Side-chain recognition between a nanobody and RsfS

The target is the ribosomal silencing factor RsfS from Acidobacteriota, and the binder is a nanobody of 124 residues.

Target sequence: MENVDLFVNTVINAAEDKKAENIEVLKVSDLTTIADFFVIMTGNSKVQNQAIADAIVEKAGKKGLFSVEGYDLAEWILLDYGSVIVHIFTPEKREFYDLESLWADAEKILKRDEN

Starting nanobody: QVQLQESGGGLVQAGESLRLSCAASGGTSSIHRLGWFRQAPGKEREFVASIRWSDGSTYAMDFVKGRFTISRDNSKNTLYLQMNSLKPEDTAVYYCAAVDKRPYYSPSGLIEYWGQGTQVTVSS

In silico complex, binder last:
């Protein structure tokens, strides 16, 4: 638990290495018991979304990864790391599913600086 | 539970206009977003435009900006797509789709509703 900030930074850095865009971090721990944070990002193609997911799993590891959803279709890939859930969308699916508006009461946490 | 019914499709000439309607019924207070998709023969279904039901804010893809306008009539729970300057490339089945606002955080928790589609054919 004390390493959640470091874990989120690892996810962000891996995603950025694969050119993920519009990375948002939502603190949802006050709204749900499902997770503490959602990390939401956009890739511009299904293939890029898969590459982003692969890079995150490589850097953050498979230990602690409880489930993966949507990898094959890659319009919305979910990586469930328990306290942190990673969401990788195509632009149009991010807009249509609008997860950020659904969870609008969550505190938005800007991408962490390189520390 | 939510039911979506499209209307207004048909055959038109290039350069003409057409207005699609999508009537929503059956628990429409649960709608988060409502929007239009289209599917041309042999192609994947593609997103066109949507509206956030709570505040009416709109989004449209670049390939239709300036030609298509999405709007709604709150009193009738109806979504519209005004299509101007139609081109043969706009020929497709147009689908209305909605996302339920019951909390979701994963693809497996997503509740979607789809209409049956309405054919739009633009002849040259």
């Amino acid at each position: 638990m004390e390493n959640v900030d470091l874990f989120v930074n690892t996810v962000i850095n891996a995603a950025e290495d694969k050119k993920a865009e519009n990375i948002e971090v939502l603190k949802v721990s006050d709204l749900t018991t499902i997770a503490d944070f959602f990390v939401i990002m956009t890739g511009n193609s299904k293939v890029q979304n898969q590459a982003i997911a692969d890079a995150i799993v490589e850097k953050a590891g498979k230990k602690g990864l409880f489930s993966v959803e949507g990898y094959d279709l890659a319009e919305w890939i979910l990586l469930d790391y328990g306290s942190v859930i990673v969401h990788i969308f195509t632009p149009e699916k991010r807009e249509f599913y609008d997860l950020e508006s659904l969870w609008a009461d969550a505190e938005k946490i800007l991408k962490r600086d390189e520390n | 539970q939510v039911q979506l019914q499209e209307s207004g499709g048909g055959l038109v000439q290039a350069g003409e206009s057409l207005r699609l309607s999508c009537a929503a019924s059956g628990g429409t207070s649960s709608i988060h977003r409502l929007g239009w998709f289209r599917q041309a023969p042999g192609k994947e279904r593609e997103f066109v435009a949507s509206i956030r039901w709570s505040d009416g804010s709109t989004y449209a893809m670049d390939f239709v900006k300036g030609r298509f306008t999405i709007s709604r009539d709150n009193s009738k729970n109806t979504l519209y797509l005004q299509m101007n300057s139609l081109k043969p490339e706009d020929t497709a089945v147009y689908y209305c789709a909605a996302v339920d606002k019951r909390p979701y955080y994963s693809p497996s928790g997503l509740i979607e509703y789809w209409g049956q589609g309405t054919q739009v054919t633009v002849s040259s």

Residues are numbered sequentially along each chain, not by an antibody scheme. All structures and changes in binding described here are computed, and none has been checked by measurement.

The starting design sits against a helical stretch of the target, from Glu92 to Trp103, and the neighbouring strands. The binder's Phe37, Phe47, Ser50 and Val99 gather around the target's Phe96, while its Arg33 and Arg52 form salt bridges with the target's Asp98. CDR3 reaches across the target's Tyr97, Trp76 and Glu69. Each mutant is made from the parent sequence, meaning the best design so far, and is compared with it.

1. R33Y and Y104E are made together. Arg33, in CDR1, forms salt bridges with the target's Glu95 and Asp98, and Tyr104, in CDR3, lies against the target's Trp76, Tyr97, Leu99 and Leu102. With these mutations, predicted affinity falls sharply. No reliable bound structure emerges. Removing a cation from an acidic site and placing a carboxylate on a hydrophobic one could each be costly, and their effects cannot be separated.

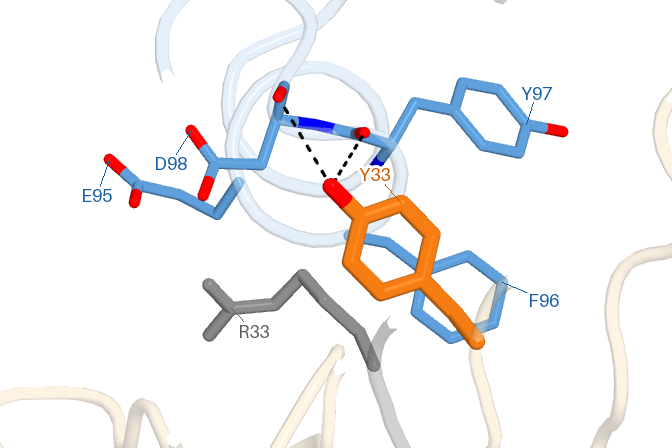
R33Y beside the target's Glu95, Phe96, Tyr97 and Asp98, with the old side chain gray, the new one orange and target residues blue. Dashes in these pictures mark polar contacts in a single prediction; the text counts only contacts that most of the models share.

2. S50M and P107I are combined. Ser50, in CDR2, touches the target's Phe96, and Pro107, in CDR3, rests on the target's Glu69, Trp76 and Leu78. The mutant is expected to bind more loosely than the parent sequence. Its placement is uncertain. Methionine may crowd Phe96, or the loop may miss the rigidity of proline.

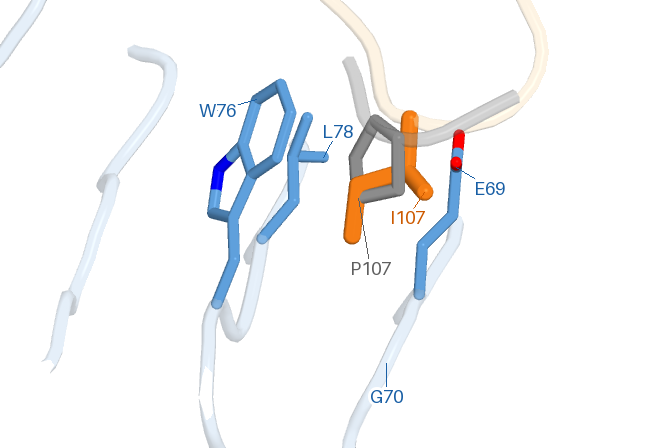
P107I with the target's Glu69, Gly70, Trp76 and Leu78.

3. T28I in CDR1 and W53Y in CDR2 replace residues that have no steady contact with the target. This mutant is a stronger predicted binder and becomes the parent sequence. Neither new residue holds a contact either, but others shift. The binder's His32 gains hydrogen bonds to the target's Ser101 and Tyr97 backbone, its Tyr105 reaches the target's Trp76, and its Arg33 loses some contact with the target's Glu95. An indirect effect on loop shape is plausible, though neither mutation can be given the credit alone.

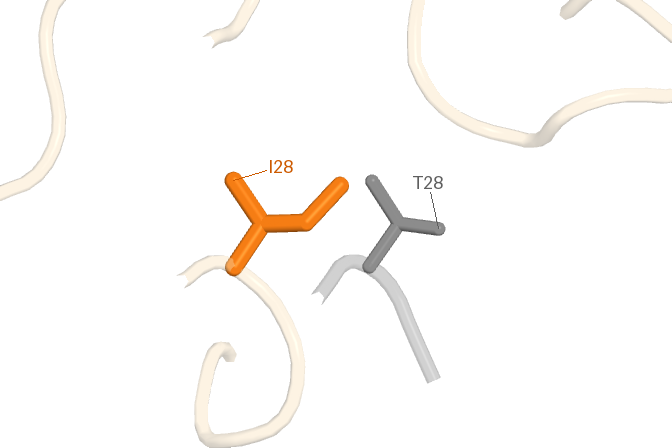
T28I, with no target residue near enough to be drawn.

4. R52Y replaces a CDR2 arginine that pairs with the target's Asp98 and hydrogen-bonds to its Ser101. The computed affinity drops steeply, and the mutant has no dependable docked position. Tyrosine can donate a hydrogen bond but carries no positive charge, so the lost salt bridge is a likely cause.

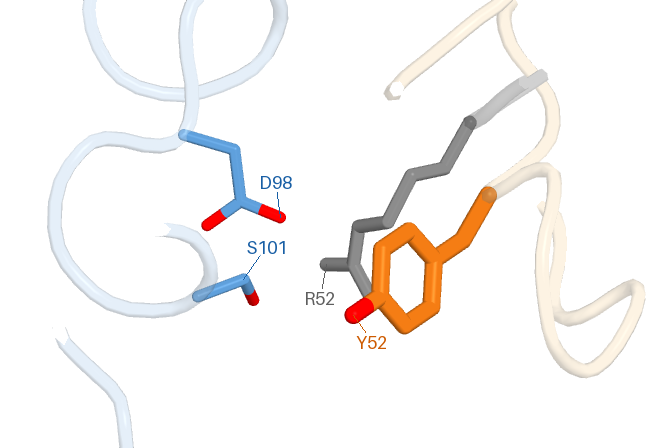
R52Y beside the target's Asp98 and Ser101.

5. H32F is paired with V99A. The binder's His32 hydrogen-bonds to the target's Ser101 and to the backbone of Tyr97 and Asp98, while the binder's Val99 lies on the target's Phe96 and Tyr97. Binding is predicted to be far looser, with no settled arrangement of the complex. Phenylalanine lacks the polar ring nitrogens of histidine and alanine offers less surface than valine, so either could be responsible.

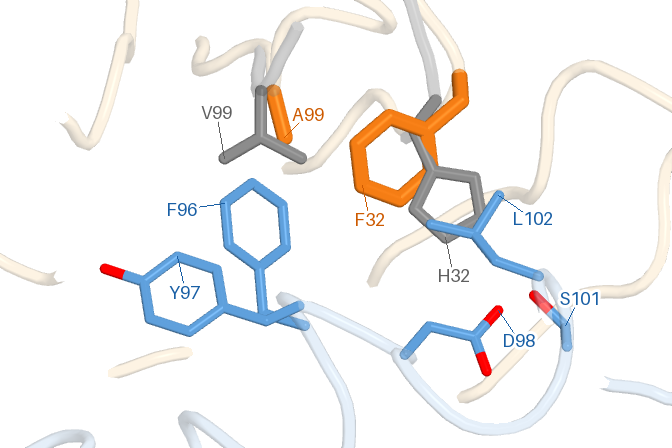
H32F and V99A, laid onto the earlier design's pose, with the target's Phe96, Tyr97, Asp98, Ser101 and Leu102.

6. Y104F and P107V both alter CDR3. In the current parent, Tyr104 has no steady target contact, while Pro107 still rests on the target's Glu69, Trp76 and Leu78. The mutant is modelled as a weaker binder. Phe104 settles against the target's Trp76, Tyr97, Leu99 and Leu102, but the binder's Tyr105 loses its hold on Trp76 and Tyr97. Val107 touches Trp76 and makes a backbone hydrogen bond to Glu69, leaving Leu78 behind. The loop appears to trade one set of contacts for another at a net cost.

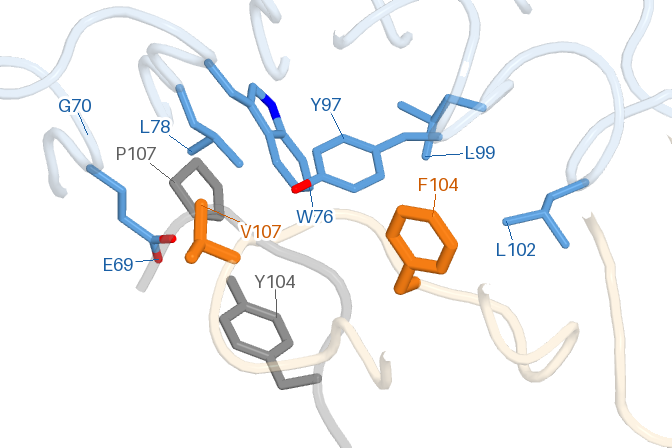
P107V and Y104F among the target's Glu69, Gly70, Trp76, Leu78, Tyr97, Leu99 and Leu102.

7. P107F changes only the proline lying on the target's Glu69, Trp76 and Leu78. With this mutation, predicted affinity falls a long way. Phe107 contacts Glu69, Gly70 and Trp76 but not Leu78, and the binder's Tyr105 again lets go of Trp76 and Tyr97. Taken with the isoleucine and valine mutants, this suggests that the compact, constrained ring of proline matters more here than hydrophobic bulk.

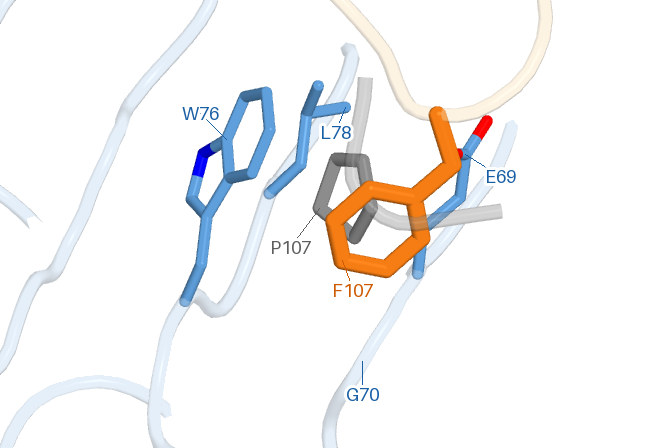
P107F with the target's Glu69, Gly70, Trp76 and Leu78.

8. S106L replaces a CDR3 serine that, in this parent, hydrogen-bonds to the target's Glu69. The mutant is expected to bind much more loosely, and it cannot be placed with confidence. Leucine has no hydroxyl to offer the carboxylate and may be too large for this part of the loop.

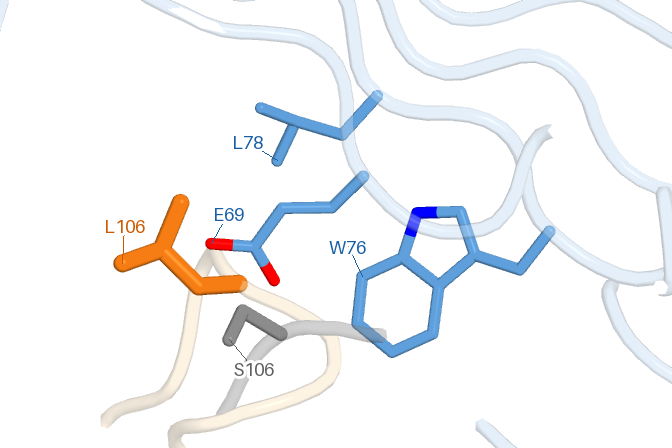
S106L near the target's Glu69, Trp76 and Leu78.

9. E112L replaces a CDR3 glutamate that lies against the target's Tyr97 and hydrogen-bonds to it. Set against the parent sequence, this is a weaker predicted binder. Leu112 only grazes the target's Phe96 and Tyr97, and the binder's Val99 also loses touch with Tyr97. The mutation seems to give up a polar contact without gaining useful packing.

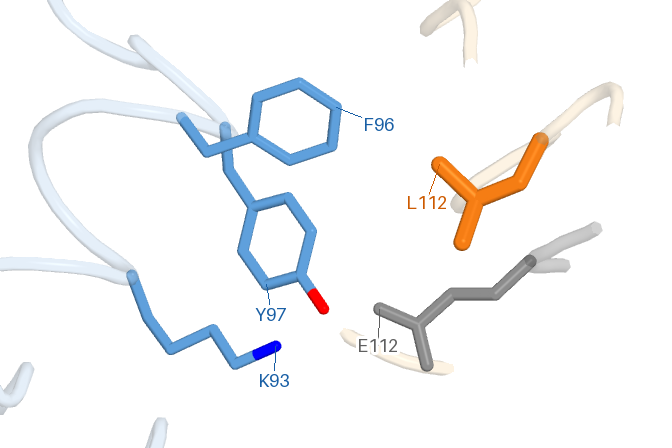
E112L near the target's Lys93, Phe96 and Tyr97.

10. R33K exchanges one cation for another. The binder's Arg33 bridges the target's Glu95 and Asp98 and lies against its Phe96. The computed affinity rises, and the mutation is carried forward. Lys33 keeps these contacts and adds a hydrogen bond to the Glu95 backbone. Its smaller charged tip may fit between the acidic residues more easily than a broad guanidinium group.

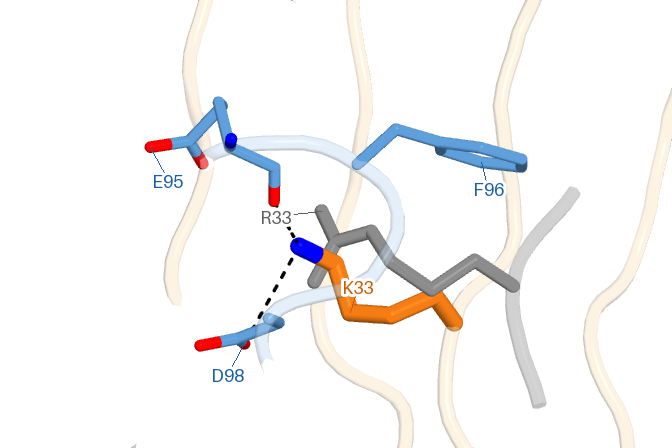
R33K with the target's Glu95, Phe96 and Asp98.

11. K33R is combined with S106W. Lys33 holds the contacts just described, while Ser106 now only brushes the target's Glu69, Trp76 and Leu78. Predicted binding is far looser, and no trustworthy complex results. Arginine docked well in earlier parents, so the tryptophan probably accounts for most of the loss. As with leucine, position 106 seems short of room.

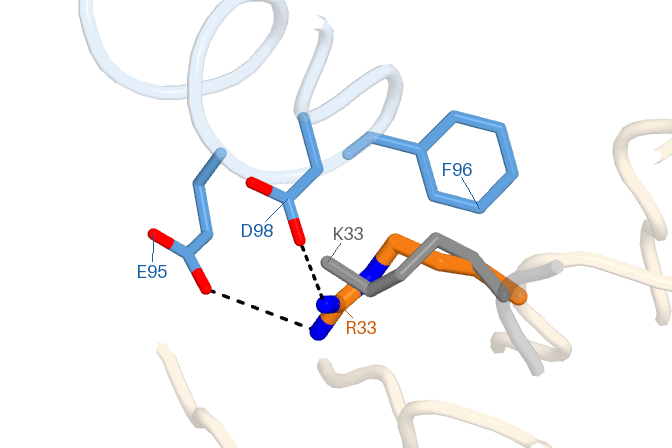
K33R with the target's Glu95, Phe96 and Asp98.

12. A97W enlarges a residue at the base of CDR3 that only just reaches the target's Phe96. The mutant is a much weaker binder by prediction, with no well-defined position on the target. Phe96 is already surrounded by binder side chains, and an indole probably takes the space it needs.

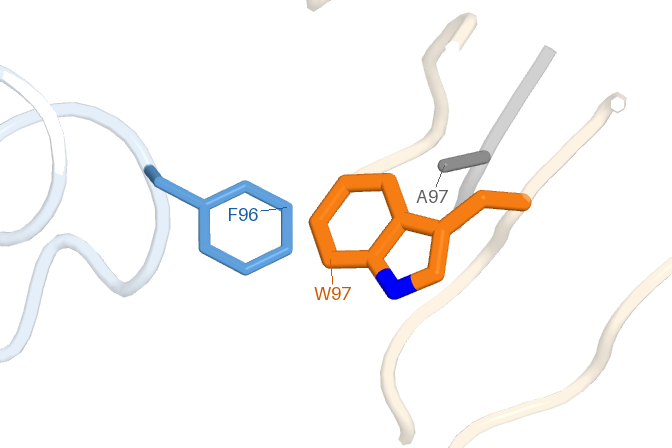
A97W beside the target's Phe96.

13. H32W replaces the CDR1 histidine that hydrogen-bonds to the target's Asp98 backbone and Ser101 and touches its Leu102. Modelled affinity falls markedly. Trp32 still leans on Ser101 and Leu102, but the hydrogen bonds and the contact with Asp98 are gone. The site appears to need a small polar ring, which would also fit the phenylalanine mutant.

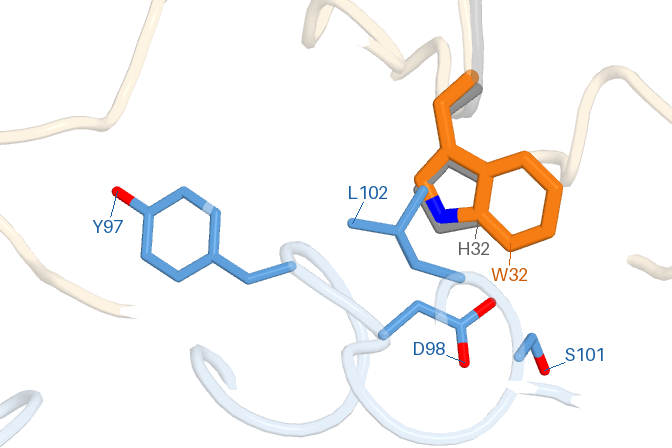
H32W with the target's Tyr97, Asp98, Ser101 and Leu102.

14. Y59R replaces a CDR2 tyrosine that rests against the target's Glu95. The mutant is expected to bind more loosely than the parent sequence. Arg59 keeps the contact and adds a salt bridge to Glu95, so the contacts do not explain the loss. One possibility is that Glu95, already paired with the binder's Lys33, gains too little from another cation to offset the loss of the ring.

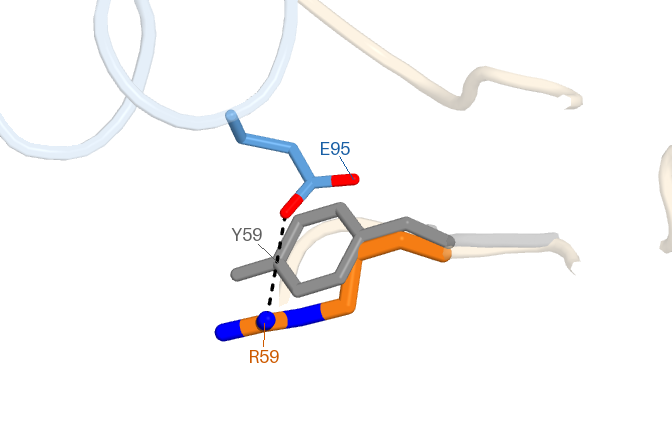
Y59R beside the target's Glu95.

15. K101P replaces a CDR3 lysine that makes only glancing contact with the target's Leu102. The mutant is a stronger predicted binder and becomes the parent sequence. Pro101 packs against the target's Leu99 and Leu102, the binder's Arg102 joins it on Leu102, and the binder's Tyr105 reaches the target's Trp103. Proline probably suits this hydrophobic patch and may stiffen the loop. The binder's Glu112 releases the target's Tyr97, so that contact appears dispensable when packing improves elsewhere.

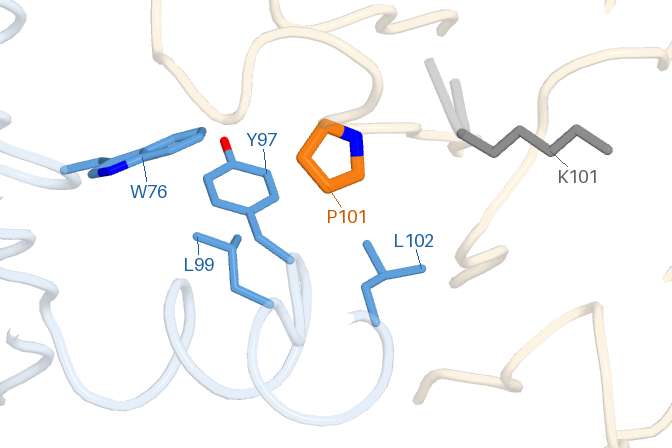
K101P, with the old binder laid onto the new pose, near the target's Trp76, Tyr97, Leu99 and Leu102.

16. S50Q lengthens the CDR2 serine that touches the target's Phe96. With this mutation, predicted affinity falls heavily. Gln50 keeps that contact and adds a hydrogen bond to the target's Glu95 backbone. Elsewhere, however, the binder's His32 loses its bond to the target's Ser101 and its packing on Asp98, and the binder's Pro101 leaves the target's Leu99. A longer side chain here may push the partners out of register, as methionine may also have done.

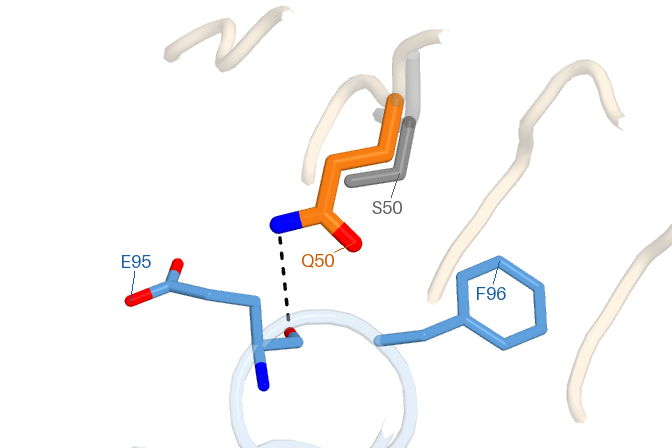
S50Q with the target's Glu95 and Phe96.

The best design is mutant 15, which carries T28I, R33K, W53Y and K101P. It is predicted to bind far more strongly than the starting design, and its interface is modelled with confidence.

Final nanobody: QVQLQESGGGLVQAGESLRLSCAASGGISSIHKLGWFRQAPGKEREFVASIRYSDGSTYAMDFVKGRFTISRDNSKNTLYLQMNSLKPEDTAVYYCAAVDPRPYYSPSGLIEYWGQGTQVTVSS

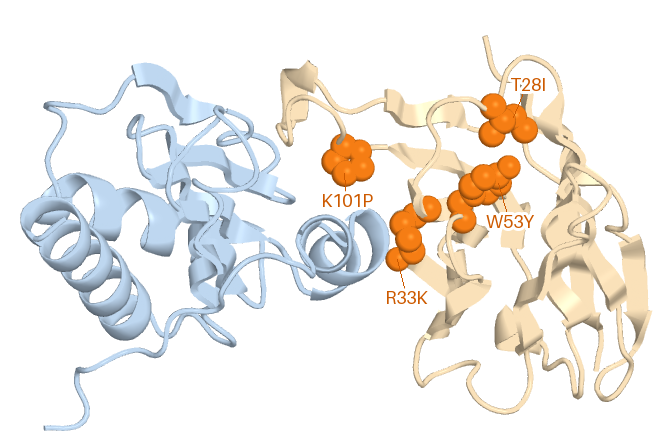
The whole final complex, with the target pale blue, the binder pale orange and the side chains that differ from the start as orange spheres.

The predictions favor a binder that encloses the target's Phe96 without crowding it, using Phe37, Phe47 and Val99 together with the small Ser50 and Ala97. The target's acidic Glu95 and Asp98 are best met by lysine at binder position 33 and arginine at 52, with histidine at 32 supplying hydrogen bonds and tyrosine retained at 59. In CDR3, the predictions favor Pro101 and Tyr105 against the target's Leu99 and Leu102, and Pro107 and Leu110 against its Trp76, with serines at 106 and 108 near its Glu69. Ile28 and Tyr53 are favored as a pair, although neither holds the target directly.

The predictions disfavor larger side chains at binder positions 32, 50, 97, 106 and 107, loss of the charge at 52, and leucine at 112. They also caution against choosing a residue for one new hydrogen bond or salt bridge, since the mutations at 50 and 59 that add such a bond still lower computed affinity.